# Tuning a minibinder against a TFIIS-type domain

The target is a TFIIS-type domain-containing protein from the Bacteroidota/Chlorobiota group.

Target sequence: MSKSKYVTQVCTSCGRESKMEIIGAVVGAENKIWYRCTRCHHSMMVDTAVKSKQDNVITYNREECVDYSPEKVFAVGVSIYHTDWDDMGKVTSKEKTSSGGNAIWVQFEKNGIKKLIENLQLAD

Starting binder: SRRAIFIRIFEENRDDYEELTKIASRELNFTKRERRILRKLLKKVGKDFDDPENIFYVFKKQVGWND

The two are predicted to dock like this:
């Protein structure tokens, strides 16, 4: 549970679409997920876990996947392949961090929901 | 493993990236280049990006580690 995961959804407290921290998301195991709004700090529980709402196993064709690399930019809905994890996933949302960085949220087949760096440019 | 050590150091020092870089460099025996790369990466991603596994993956690719 120490890994932070975020989903953009409407916060029931502030009534705005906000980045919600996933506090208790565990792949395939829980039907209740705690979320915490990063703007107003309201915690809410969704009785059906995002992962447990998957009625079908998400399957991807490797040939349809773009290889993940942190310097690339990915659109929402694109399937990616993570070579180190041998895992495929679909980009479900994107966010820009307050530091000016870019991140994507990806639903992987094996690893579940992961936040990955995108559009990283480090000159050496 | 270097992954496990890095993740522990990150979790222990997530509020101070300069201290994080210093400790990781010492415990994982970074070269000057590796230390510079980690510092740049942490500065670019900022405090909002808090998944140490992805940060380690990106760092590993940048420095050329196969672990």
């Amino acid at each position: 549970m120490s890994k932070s995961k975020y989903v953009t959804q409407v916060c029931t407290s502030c009534g705005r679409e906000s980045k919600m921290e996933i506090i208790g998301a565990v792949v395939g195991a829980e039907n209740k997920i705690w979320y915490r709004c990063t703007r107003c700090h309201h915690s809410m529980m969704v009785d059906t876990a995002v992962k447990s709402k998957q009625d079908n196993v998400i399957t991807y064709n490797r040939e349809e996947c773009v290889d993940y690399s942190p310097e690339k930019v990915f659109a929402v809905g694109v399937s990616i392949y993570h070579t180190d994890w041998d895992d495929m996933g679909k980009v479900t949302s994107k966010e820009k961090t307050s530091s000016g960085g870019n991140a994507i949220w990806v639903q992987f087949e094996k690893n579940g929901i992961k936040k990955l760096i995108e559009n990283l440019q480090l000159a050496d | 493993s270097r992954r496990a050590i890095f993740i522990r150091i990150f979790e222990e020092n997530r509020d101070d990236y300069e201290e994080l870089t210093k400790i990781a460099s010492r415990e994982l025996n970074f070269t000057k280049r590796e230390r510079r790369i980690l510092r740049k990466l942490l500065k670019k991603v900022g405090k909002d990006f808090d998944d140490p596994e992805n940060i380690f993956y990106v760092f590993k690719k940048q420095v050329g580690w196969n672990d």

Every structure here, and every gain, loss or tie in binding, is computed rather than measured.

## Helices 3 and 4

Suppose someone swaps R33V/E53D into the starting binder, our parent until a variant beats it. Is that an upgrade for binding?

Prediction: No, more of a wash. Valine at 33 in helix 3 gives up a salt bridge to target D124, but binder K40 forms one instead, perhaps compensating. In helix 4, E53 only grazes target K114, while D53 rests against target W85.

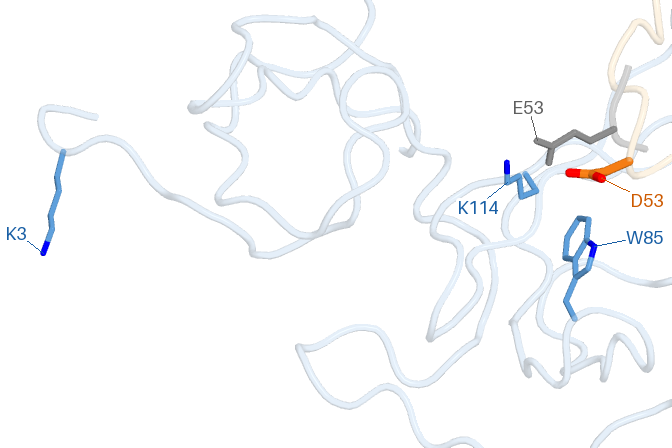
E53D near target W85 and K114, with the old side chain gray, the new one orange and target residues blue. Each close-up shows one of several predicted models, with close polar atoms joined by dashes; the text counts only contacts that most of the models share.

Does K60R/Q62E make the binder stickier?

Prediction: No, about equally sticky. Both mutations sit in helix 4 and preserve their contacts. Arginine supplies the same positive charge as lysine for the salt bridge to target D84, and glutamate, shaped much like glutamine, still leans on target L122.

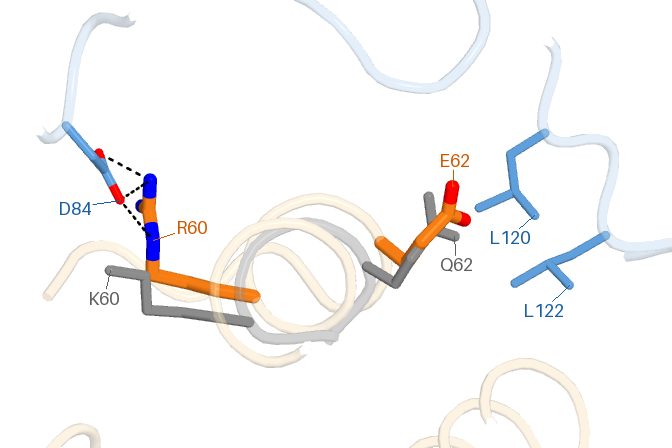
K60R/Q62E with target D84, L120 and L122.

Is the effect of Y57E/Q62R on affinity positive, negative or null?

Prediction: Negative. The variant cannot be placed reliably on the target. In the parent, Y57 in helix 4 nestles against target Y68, H82 and D84, and Q62 meets target L122. Trading an aromatic ring for a negative charge beside D84 is the likelier problem, though R62 may contribute.

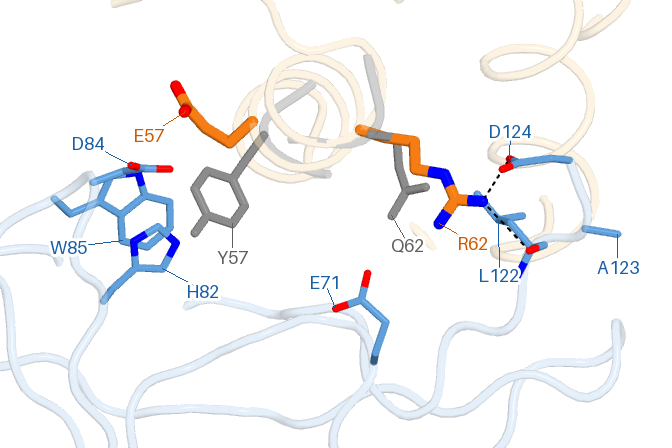
Y57E/Q62R with target H82, D84, L122 and D124.

If we swap in K61V, does the binder hold on any differently?

Prediction: Not really; same as before. K61 in helix 4 has no lasting partner, whereas valine touches target P70. That small nonpolar contact apparently adds little.

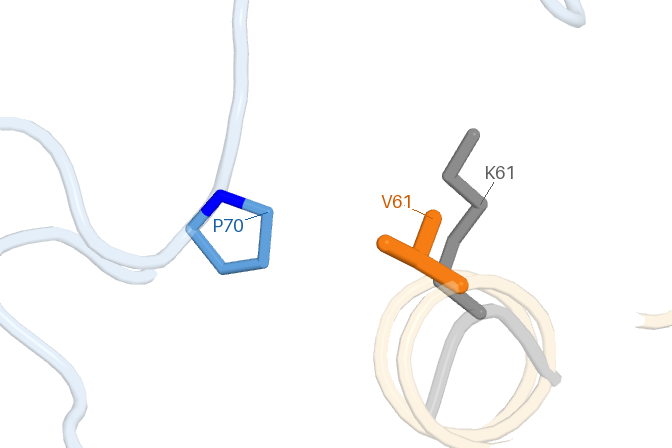
K61V beside target P70.

Would E11A/V58R be worth keeping for binding purposes?

Prediction: No, binding declines, and the model finds no convincing way to dock it. E11 in helix 1 has no regular target contact, but V58 in helix 4 sits against target P70 and I117. A long, charged arginine probably fits that nonpolar spot badly, although it is not tested alone.

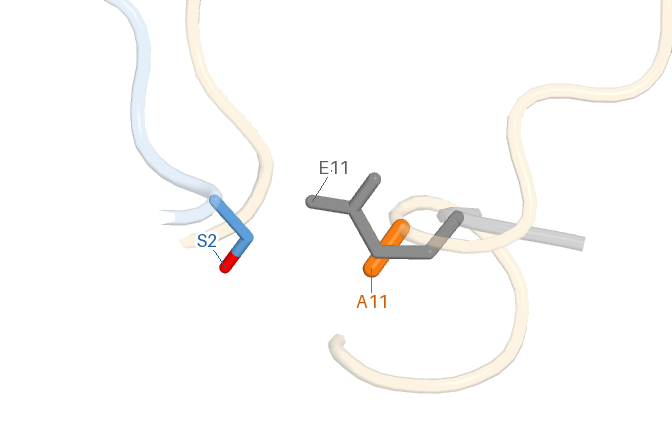
E11A near target S2, with the variant laid onto the parent's pose.

Suppose we substitute R33N. Is that an upgrade?

Prediction: No, more of a wash. The short, neutral asparagine drops helix 3's salt bridge to target D124, and binder L41 slips off target L122. Together with the R33V trial, this suggests that R33's bridge is dispensable.

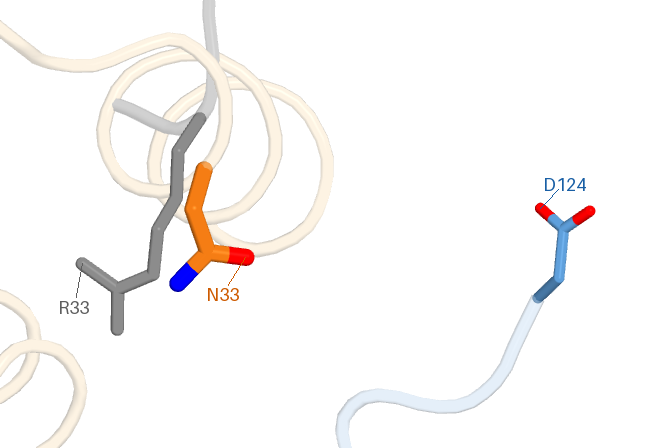
R33N with target D124.

## The loops and helix 1

Does F49L make the binder stickier?

Prediction: No, about equally sticky. F49, in the loop between helices 3 and 4, lies against target A103, K115, L116 and I117. Leucine keeps these contacts and adds target T97, so this patch of strands seems content with a sizeable hydrophobic side chain, aromatic or not.

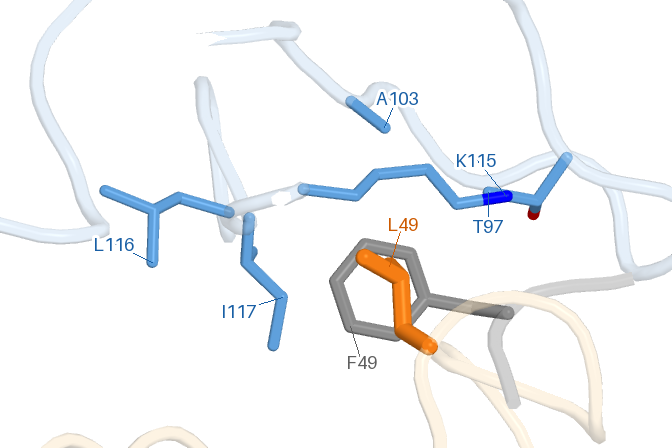
F49L among target T97, A103, K115, L116 and I117.

What is the effect of D16N/E19I on affinity?

Prediction: Null. The mutations remove negative charges from a loop and from helix 2, but neither position engages the target before or after.

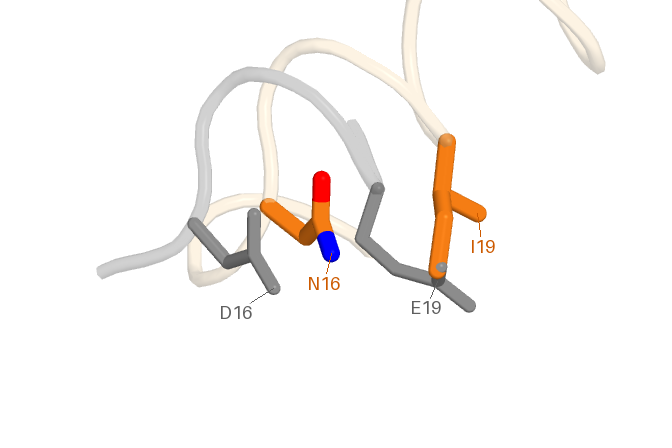
D16N/E19I, with no target residue close enough to draw.

With R36L/D50L, does the binder grip any differently?

Prediction: Not really; same as before. R36 in helix 3 only brushes target D124, and loop residue D50 has no consistent partner. Neither leucine finds one, and binder D48 stops resting on target T97. Added hydrophobicity seems of little use without a surface to cover.

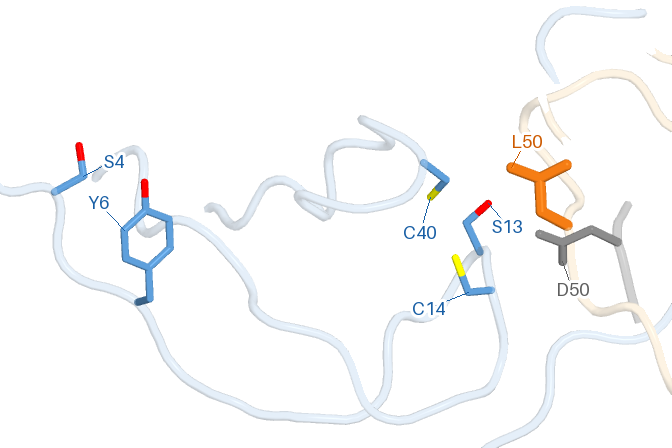
D50L with target S4, Y6, S13, C14 and C40.

If E11M is adopted, is it worth keeping?

Prediction: Not especially; binding barely changes. Methionine, like glutamate, forms no lasting target contact from helix 1. Binder N54 loses its hydrogen bond to the backbone of target I117, at no apparent cost.

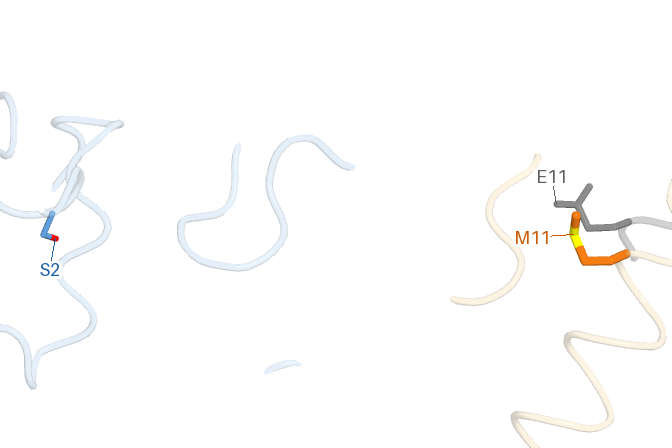
E11M near target S2.

## Around the target's I117 and C-terminal tail

Suppose someone swaps in K40R/V58A. Is that an upgrade?

Prediction: Yes, an upgrade, and this becomes the parent. In helix 3, K40's hydrogen bond to the backbone of target A123 gives way to R40's light touch on target L122 and A123. In helix 4, alanine at 58 keeps target P70 but leaves I117.

Meanwhile, binder K44 gains contact with target L122 and a hydrogen bond to the backbone of target Q121. Binder D48 bonds to target S99 as V45 lets go of it, and binder N54 loses its bond to target I117. A smaller residue at 58 may let the helices settle differently, which would also fit arginine's poor showing there, but neither mutation is isolated.

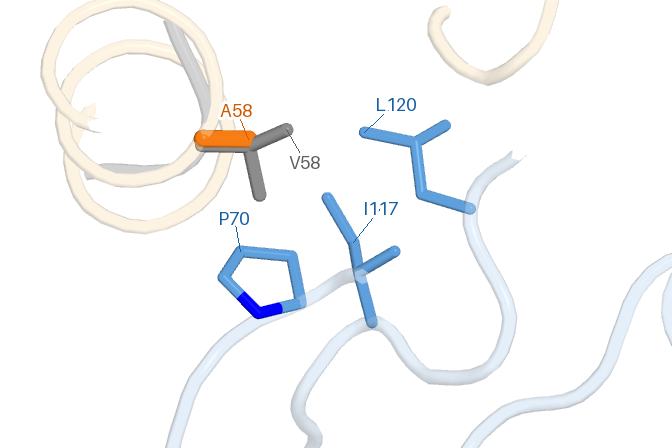
V58A with target P70, I117 and L120, the old binder laid onto the new pose.

Does D15G/Q62K make this new parent stickier?

Prediction: Yes, stickier, so both mutations carry forward. Loop position 15 stays out of contact. Q62 merely leans on target L122, while K62 also hydrogen-bonds to its backbone and reaches target D124, though binder K44 leaves L122.

Lysine plausibly suits the acidic end of the target. Yet glutamate was tolerated here and arginine appeared in a losing pair, so charge alone is no sure explanation, and G15 may share the credit.

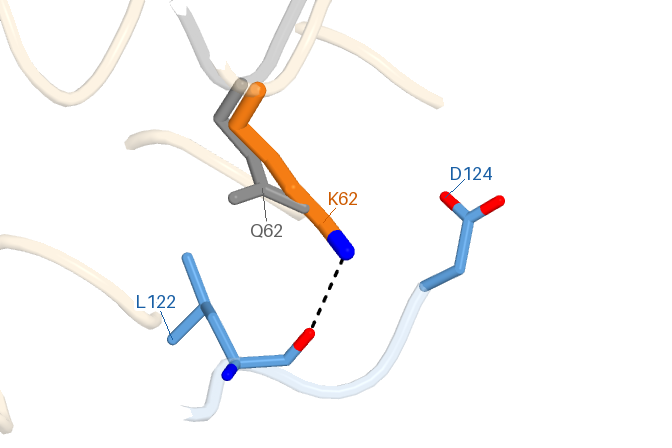
Q62K with target L122 and D124.

Is the effect of V45L/D48S on affinity positive, negative or null?

Prediction: Negative. In helix 3, leucine at 45 keeps valine's contact with target I117 and adds target L120. But D48 hydrogen-bonds to target T97, S98, S99 and K115, and serine retains only the bond to S98, along with a touch on T97. Binder K44 also loses target Q121. The short, neutral serine probably cannot sustain aspartate's network, though L45 could also be responsible.

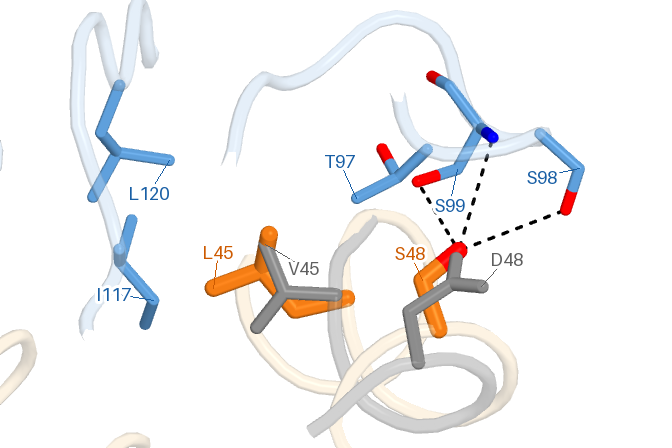
V45L/D48S with target T97, S98, S99, I117 and L120.

If we swap in N54V, does the binder hold on any differently?

Prediction: Yes, it holds on far better, and becomes the parent. In the outgoing parent, N54 in helix 4 hydrogen-bonds to the backbone of target K115. Valine instead presses against target I117, which binder V45 and F49 also touch, while binder K44 loses a backbone bond to target S99.

This mutation is tested alone, so the credit is its own. The likely reason is that valine extends a hydrophobic cluster, whereas asparagine's bond may not repay the cost of pulling a polar group from water.

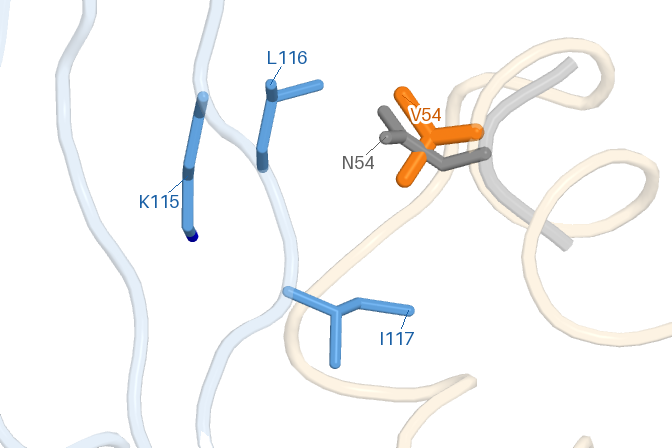
N54V against target K115, L116 and I117.

Would R40E/L41T be worth adopting?

Prediction: No, binding declines sharply. In this parent, R40 hydrogen-bonds to the backbone of target A123 and D124. Glutamate keeps the A123 bond and touches target L122, but brings negative charge near the acidic tail. L41 covers target L120 and L122, whereas the smaller, more polar threonine hardly reaches L122.

Binder V54 also loses target I117, and new contacts from binder V45 and K62 do not make up the difference. Charge repulsion and lost hydrophobic contact could both contribute.

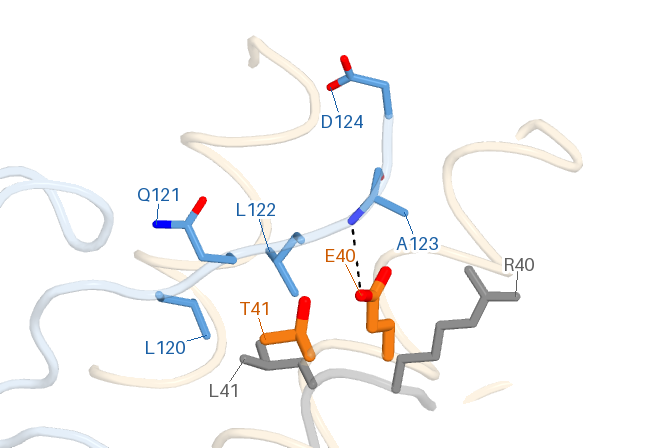
R40E/L41T along target L120, Q121, L122, A123 and D124.

## The binder's body and the edges of helix 4

Suppose we introduce I7A/N29M. Is that an upgrade?

Prediction: No, a severe downgrade, with no trustworthy bound arrangement. Neither I7 in helix 1 nor loop residue N29 regularly touches the target in the parent, so contacts do not explain this. The mutations might disturb the binder's own fold.

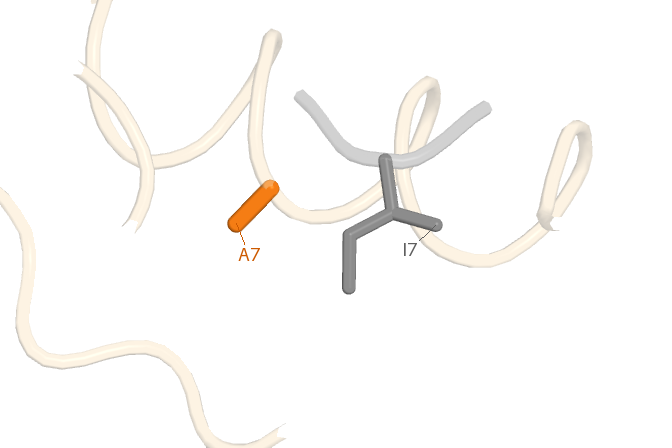
I7A laid onto the parent's pose, with no target residue close enough to draw.

Does E53D alone make the current parent stickier?

Prediction: No, about equally sticky. E53 in helix 4 now hydrogen-bonds to target W85, which the shorter aspartate only skims. That bond appears to matter little.

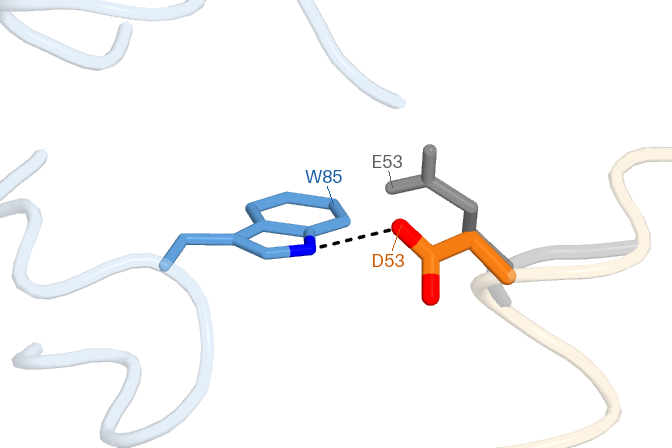
E53D beside target W85.

In this parent, is the effect of K61V on affinity positive, negative or null?

Prediction: Null. K61 already rests on target P70, and valine does the same. Binder D51 gains a salt bridge to target K114, V54 reaches target L116 and K44 bonds to target S99, yet these extra contacts bring no clear gain.

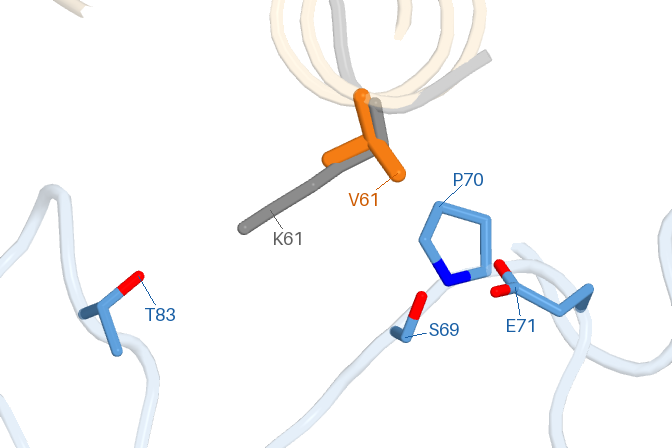
K61V with target S69, P70, E71 and T83.

## What this target wants

The best design carries D15G/K40R/N54V/V58A/Q62K. It is predicted to bind far better than the start, with a confidently modelled interface.

Final binder: SRRAIFIRIFEENRGDYEELTKIASRELNFTKRERRILRRLLKKVGKDFDDPEVIFYAFKKKVGWND

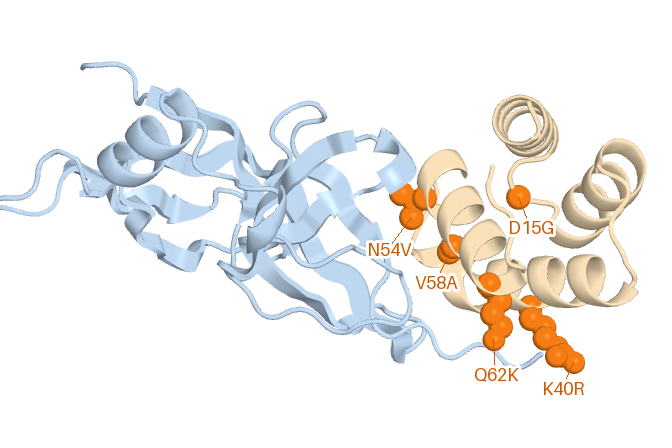
The final complex, with the target pale blue, the binder pale orange and side chains that differ from the start as orange spheres.

The predictions favor a hydrophobic center around the target's I117, supplied by binder V45, phenylalanine or leucine at 49 and, most clearly, valine at 54. Binder L41 extends that surface to target L120 and L122. The evidence elsewhere comes largely from paired mutations, but points to aromatic Y57 against target Y68 and H82, and a small residue at 58 against target P70.

Around that center, the predictions favor binder D48 for hydrogen bonds to target T97, S98 and S99. The binder's R40 and K62 suit the target's tail, where K62 ends up salt-bridged to D124, and either lysine or arginine at 60 pairs with target D84. Binder positions 33, 36, 53 and 61 tolerate the changes tried.

The mutations to avoid, each seen only in a pair predicted to bind worse, include an acid at 40 or 57, a bulky charge at 58, and small polar residues at 41 or 48. The binder's I7 and N29 are also best left alone, even though they sit outside the interface.